# A minibinder for an aromatic site on a Parabacteroides lipocalin-like protein

A tryptophan, flanked in its loop by a leucine and three phenylalanines, was the most distinctive residue of the binding site. The target was a lipocalin/cytosolic fatty-acid binding domain-containing protein from Parabacteroides, and the starting design was a helical minibinder of 76 residues. Every structure and binding effect described here was predicted by computation, not measured.

Target sequence: MNLKLTIFTYILLMNTSCIQRDIDKTTIKTIDIDKYMGKWFEIARIDHRFEHNLVGVTAQYTKLPNGKIQVINSGYWNDFSGDFKTAKGVAKITNASEPGKLKVSFFLWFYAEYNIMELDSKNYSYALIGSNTSEYLWILSRTPQLPEETIRLLLNKAEQRGYDISIVKRIKQKE

Starting binder sequence: MEEAAKQLVSNLEVALDQMAAAKGEKMPRKEKRGQKKAMDEIAEEMKDTSAAGEINSLFSEMKAALDNMKDGPDDD

Computed backbone of the complex, before any changes:
Amino acid sequence: MNLKLTIFTYILLMNTSCIQRDIDKTTIKTIDIDKYMGKWFEIARIDHRFEHNLVGVTAQYTKLPNGKIQVINSGYWNDFSGDFKTAKGVAKITNASEPGKLKVSFFLWFYAEYNIMELDSKNYSYALIGSNTSEYLWILSRTPQLPEETIRLLLNKAEQRGYDISIVKRIKQKE
Amino acid sequence: MEEAAKQLVSNLEVALDQMAAAKGEKMPRKEKRGQKKAMDEIAEEMKDTSAAGEINSLFSEMKAALDNMKDGPDDD
Repeated sequence: MNLKLTIFTYILLMNTSCIQRDIDKTTIKTIDIDKYMGKWFEIARIDHRFEHNLVGVTAQYTKLPNGKIQVINSGYWNDFSGDFKTAKGVAKITNASEPGKLKVSFFLWFYAEYNIMELDSKNYSYALIGSNTSEYLWILSRTPQLPEETIRLLLNKAEQRGYDISIVKRIKQKE
Repeated sequence: MEEAAKQLVSNLEVALDQMAAAKGEKMPRKEKRGQKKAMDEIAEEMKDTSAAGEINSLFSEMKAALDNMKDGPDDD
């Protein structure tokens, strides 16, 4: 039995099931952007290269005089005694008719989509965020913890949009 | 300068993720050249920091990612 061929076949089958999915990236139709500003805690994510060891992840959004939004993402490496890391970027709304779809850059002119797909329209207490592909997904909260019922509701909405929620990780936050 | 170089490394790591997320988007050749030139200028400015090697490695990855992006129309 050729072990390399068996491993390759298994990897190919897994890659077929993990192939980038068509997803519903439609965003919220209205937003009070001033109410969206401030601090957000990351409750859950689909993991990716440069966040995979971060805990206590937060985002701070601040309007700038030029109409853009300052983005400060922060987190701790491995655990809360680890190194504190920050990344500073800029977000913009590129189409006023789609106020829930932004673009964010952390270096020069490299922009990615920031899609506000779900938002607590009453209290602005939680949000479901996507990017360009099914490989990026976040649940954000104004508080470091969200009720489990709310998390399950948001994950169900993400699944209905076509995301693979089996790979979503919960992120530790300070009490 | 050392703290600015550490901050840059963190930003570049996020930017590389963003470039992977933006796979399939187009960028004009003029813009690609401008970004590569800006990277070279920043690398020279940071060459004496403890993070210089990491910055150069991240820039090498970013330049390769730019080369893999589809060319968009040059507006000029």

On the target, that loop ran through Phe106, Phe107, Leu108, Trp109 and Phe110. Another loop presented His48, Arg49 and Phe50, and a strand supplied Thr86, Ala87 and Lys88. The binder's first helix reached all three regions, while its second and third helices lay mainly against the tryptophan loop.

Each mutant was made from, and compared with, the parent sequence, meaning the best design up to that point.

## L66V

The predicted verdict on L66V was essentially unchanged binding. Binder Leu66, in the third helix, rested against target Phe110, and the shorter valine still reached that ring. Elsewhere, binder Glu31 gained a hydrogen bond and close contact with target Trp109, to no net benefit. A smaller hydrophobic side chain seemed sufficient here, but the parent sequence kept leucine.

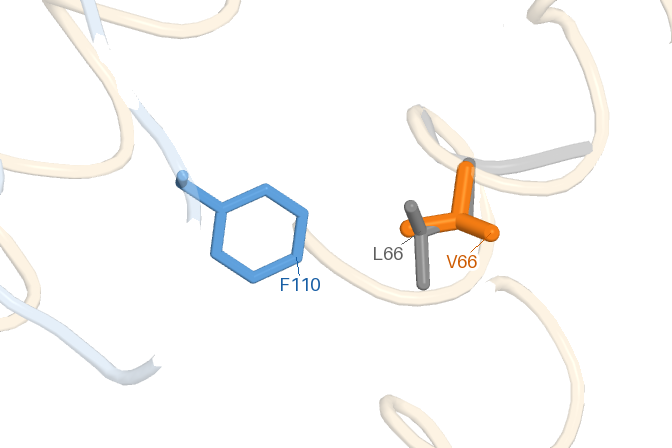
L66V beside target Phe110, with the old binder laid onto the new pose, the old side chain in gray, the new one in orange and target residues in blue. Only one of the repeated predictions is pictured each time, with dashes for its possible hydrogen bonds; some don't hold up in repeat predictions, and the text doesn't count them.

## M62V

Following M62V, the target was predicted to be bound about as well as by the parent sequence. Binder Met62 extended from the third helix to target Phe107 and Phe110, whereas valine made no lasting contact with the target. Phe110 also lost binder Met27, Gln35 and Met39 as neighbors but gained Gln18 and Ala22, and binder Ser10 met target Ala87. This rearrangement may have compensated for the shorter side chain. The mutation was not kept.

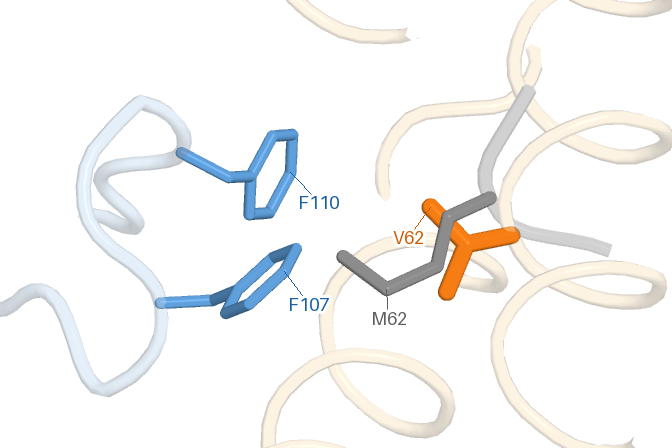
M62V with target Phe107 and Phe110.

## L66I

Against the target, the modelled L66I mutant performed on par with the parent sequence. Isoleucine touched target Phe110 just as leucine had, and no other contact changed. Together with the valine result, this suggested that binder position 66 was fairly indifferent to the shape of its aliphatic side chain. Leucine stayed.

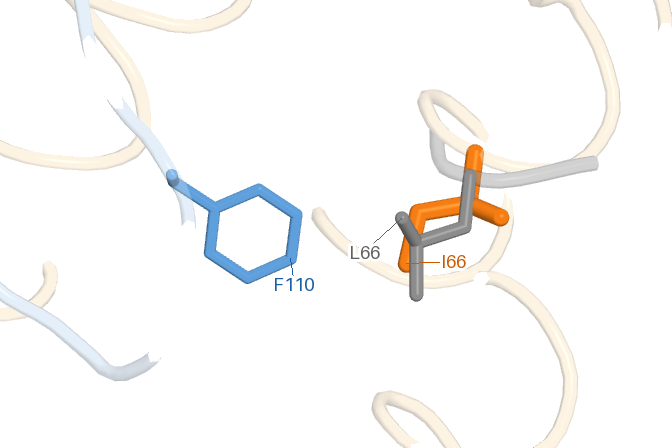
L66I next to target Phe110.

## E25K

With E25K in place, the binder appeared to match the parent sequence in predicted affinity. Glu25, in the binder loop after the first helix, formed a hydrogen bond with target Asn132 but sat near the like charge of target Glu113. Lysine removed both the repulsion and the bond, and only grazed target Tyr111. The two effects may have cancelled, although several contacts shifted elsewhere too. Reversing a charge does not guarantee a salt bridge, and none formed here. Glutamate was retained.

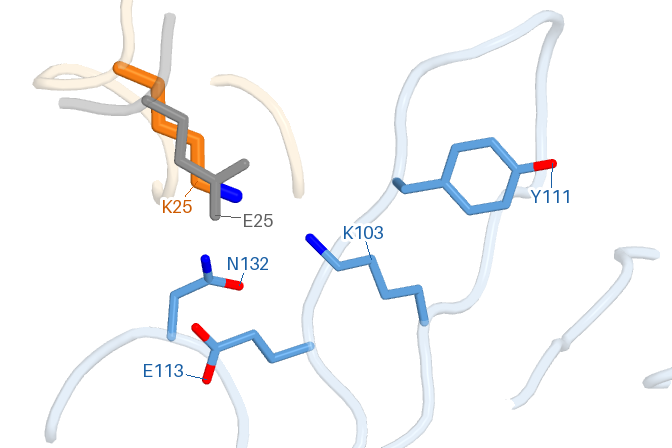
E25K amid target Lys103, Tyr111, Glu113 and Asn132.

## F59A

In silico, the F59A mutant's affinity declined relative to the parent sequence. Binder Phe59, in the third helix, lay against target Phe107, and alanine had no steady contact there. Binder Gln18 also lost touch with target Phe106, while binder Ser10 gained target Ala87. Removing the ring probably left Phe107 less well covered and may have loosened the packing between the binder's helices. Phe59 remained.

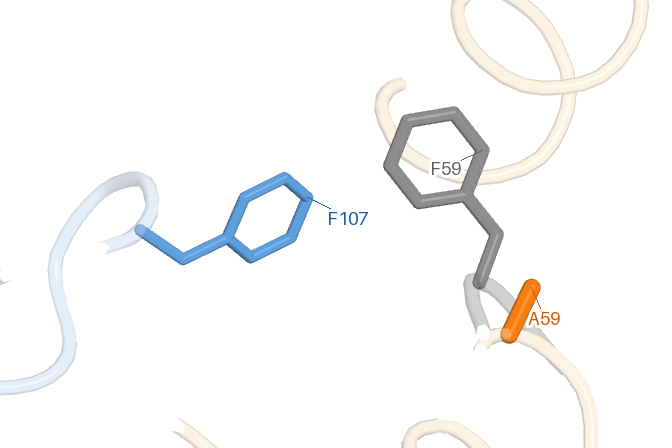
F59A and target Phe107.

## L12P

The verdict on L12P was greatly reduced binding in the prediction. Binder Leu12 had met target Phe107 from the middle of the first helix. The mutant could not be placed reliably on the target, so its contacts were unknown. Proline lacks the backbone amide hydrogen that a helix needs, and it probably distorted the helix carrying much of the interface. The mutation was discarded.

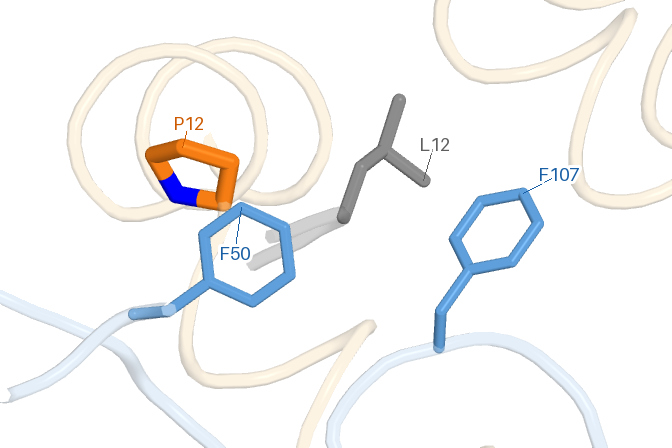
L12P laid onto the earlier design's pose, with target Phe50 and Phe107.

## E13L

Following E13L, the target was expected to be bound better than by the parent sequence. Binder Glu13, in the first helix, had leaned against target Phe50, and leucine contacted both Phe50 and Arg49. Although arginine ends in a charge, its stem is hydrocarbon, so leucine plausibly suited this patch better than a carboxylate did.

Nearby, binder Val14 gained Phe50 and binder Ser10 gained target Ala87. The gain came despite the loss of binder Leu16's contact with Phe50, binder Asp17's hydrogen bond to target His48 and binder Gln18's contact with target Phe106. E13L entered the parent sequence.

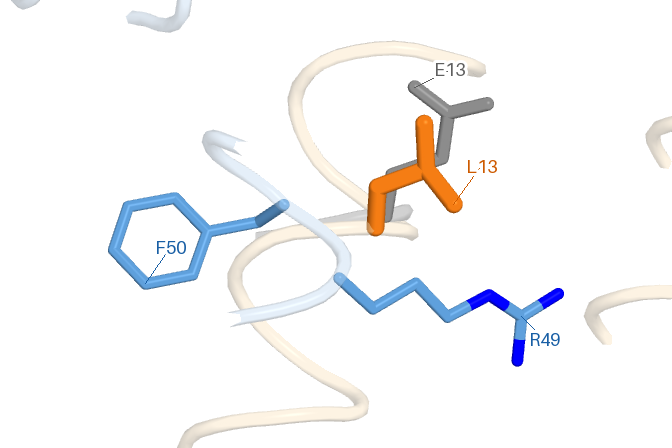
E13L against target Arg49 and Phe50.

## A15L

Against the target, the A15L mutant was predicted to perform far worse than the parent sequence. Binder Ala15, in the first helix, only brushed target Phe107, which might have suggested a gap to fill. With leucine, however, no trustworthy arrangement of the complex emerged. The likeliest reading was that the larger side chain crowded the target loop or the binder's own helices. Alanine stayed.

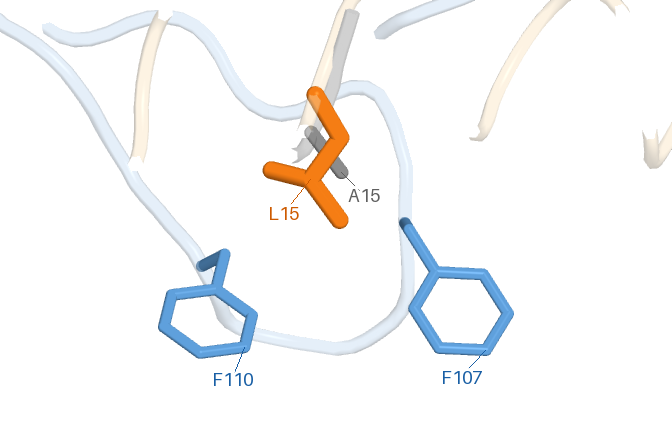
A15L near target Phe107 and Phe110.

## M19F

With M19F in place, the binder appeared to underperform the parent sequence in the computation. Binder Met19, late in the first helix, touched target Phe110, and phenylalanine did the same. The contacts therefore did not explain the decline, though flexible methionine may have fitted where a rigid ring could not. The mutation was dropped.

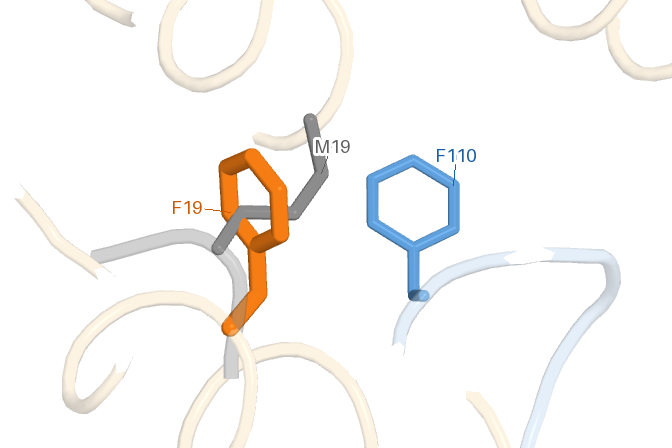
M19F beside target Phe110.

## V14I

In silico, the V14I mutant's affinity improved over the parent sequence. Binder Val14, in the first helix, contacted target Phe50 and Phe106, bridging the two aromatic loops. Isoleucine kept both partners, and its extra carbon probably filled the space more snugly. Binder Asn11 also gained target Ala87. Hydrogen bonds from binder Gln7 and Asp17 to the backbone of target Thr86 and Phe50, respectively, were lost without cancelling the benefit. V14I joined E13L in the parent sequence.

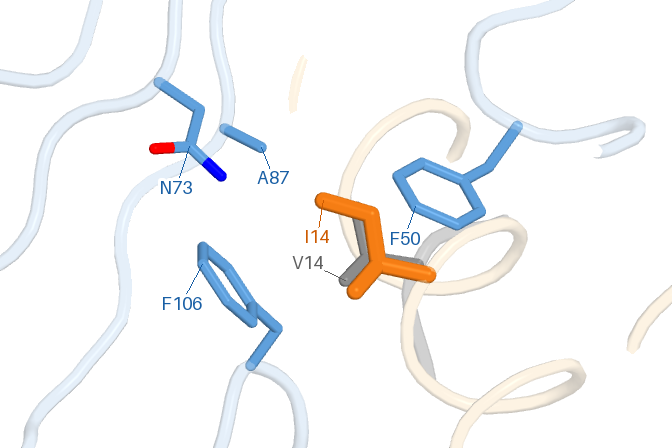
V14I among target Phe50, Asn73, Ala87 and Phe106.

## M19F with Ile14 present

The computed verdict on M19F, made this time in the parent sequence carrying Ile14, was reduced binding. Once more, both side chains touched target Phe110, and the contacts offered no explanation. The same result in two backgrounds strengthened the case for methionine at binder position 19, and it was kept.

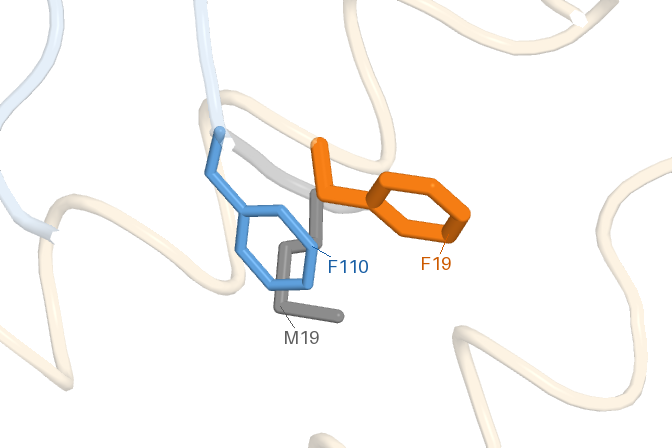
M19F and target Phe110 in the design carrying Ile14.

## S10T

Following S10T, the target was predicted to be bound less well than by the parent sequence. Binder Ser10, in the first helix, formed a hydrogen bond with the backbone of target Thr86 and touched target Ala87. Threonine lay against both residues but lacked the bond, and binder Ala21 lost contact with target Asn132. Threonine has a hydroxyl too, but its added methyl may have kept that group from pointing toward the strand. Serine was retained.

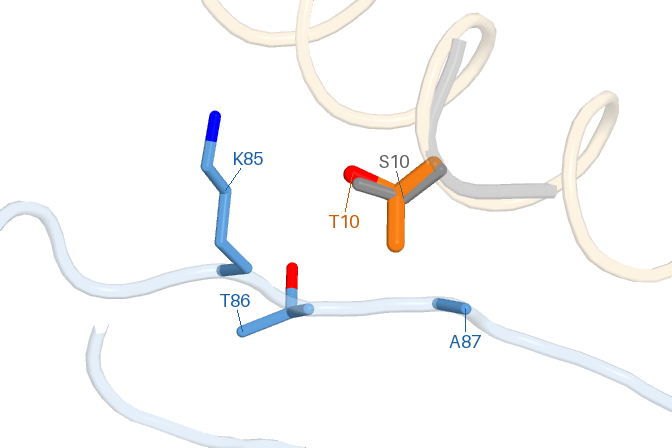
S10T alongside target Lys85, Thr86 and Ala87.

## L13E

Against the target, the modelled L13E mutant performed worse than the parent sequence. This reversion exchanged binder Leu13's contacts with target Arg49 and Phe50 for a glancing touch on Phe50. Glutamate formed no salt bridge with the arginine. The result supported a hydrophobic preference at this position, now with Ile14 next door, and leucine stayed.

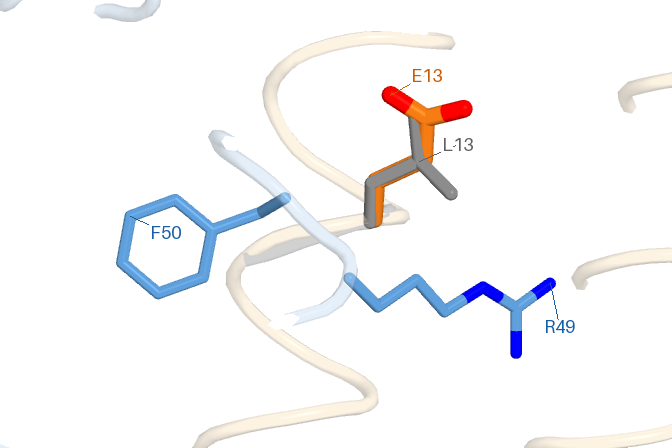
L13E with target Arg49 and Phe50.

## Q35F

With Q35F in place, the binder appeared to outbind the parent sequence by a large predicted margin. Binder Gln35, in the second helix, had touched target Trp109 and Phe110. Phenylalanine spread across Phe107, Leu108, Trp109 and Phe110, and its broad nonpolar face probably complemented this oily loop much better than an amide could.

Binder Ala15 also settled against Phe107 as binder Leu8 left it. Binder Gln18 lost its hydrogen bond to the backbone of target Val104, and binder Ala21 parted from target Asn132. Q35F was carried into the parent sequence.

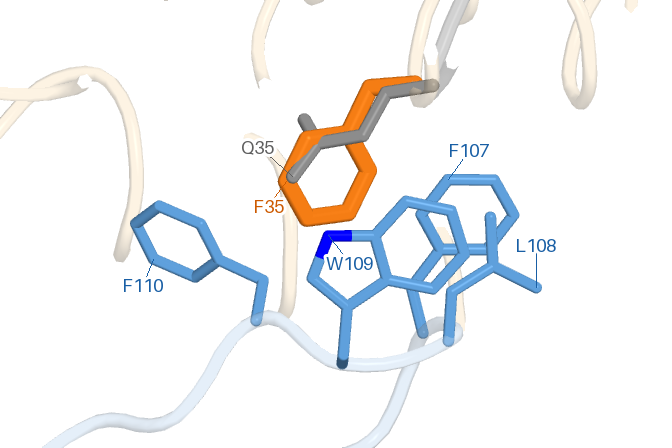
Q35F against target Phe107, Leu108, Trp109 and Phe110.

## F35Y

In silico, the F35Y mutant's affinity was on par with the parent sequence. Tyrosine at binder position 35 kept all of phenylalanine's contacts and added hydrogen bonds to target Trp109 and to the backbone of Trp109 and Phe110. Those bonds may only have repaid the cost of taking a hydroxyl out of water. The shared ring seemed to be what mattered, and phenylalanine was kept.

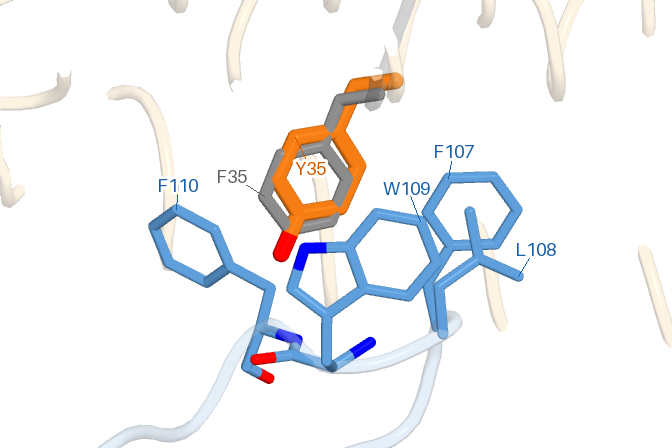
F35Y with target Phe107, Leu108, Trp109 and Phe110.

## The final design

The best design overall was E13L+V14I+Q35F. It was predicted to bind far better than the starting sequence, and its interface was modelled with confidence.

Final binder sequence: MEEAAKQLVSNLLIALDQMAAAKGEKMPRKEKRGFKKAMDEIAEEMKDTSAAGEINSLFSEMKAALDNMKDGPDDD

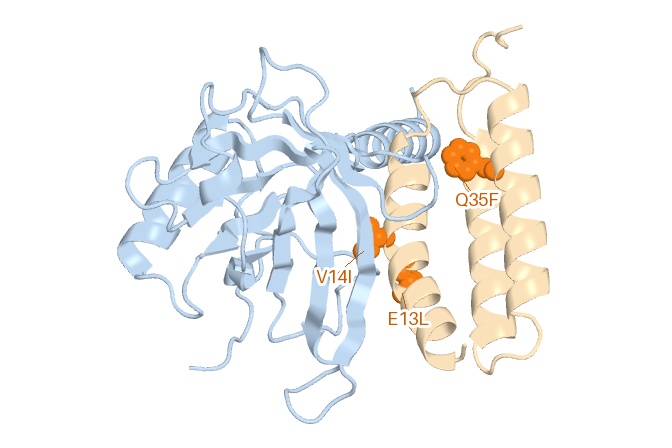
The whole final complex, with the target in pale blue, the binder in pale orange and the side chains that differ from the start as orange spheres.

## What this target wants from a binder

The predictions favored well-fitted hydrophobic cover for the target's two aromatic loops. The largest gain came from an aromatic ring at binder position 35, spanning target Phe107 through Phe110, where phenylalanine and tyrosine served about equally. Leucine was preferred at binder position 13, against target Arg49 and Phe50, and isoleucine at position 14, between target Phe50 and Phe106.

They also favored keeping binder Leu12, Phe59 and the small Ala15 around target Phe107, flexible Met19 beside target Phe110, and Ser10 for its bond to the backbone of target Thr86. Binder Asn11, bonded to the target's backbone, Asp17, bonded to target Tyr136, and Glu61, paired with target Arg49, supplied further polar contacts, though none was tested by mutation. Binder positions 25, 62 and 66 tolerated the substitutions tried.

The computed results argued against proline in the middle of the binder's first helix, leucine's bulk at position 15, a rigid ring at 19, threonine at 10, glutamate at 13 and removal of the ring at 59.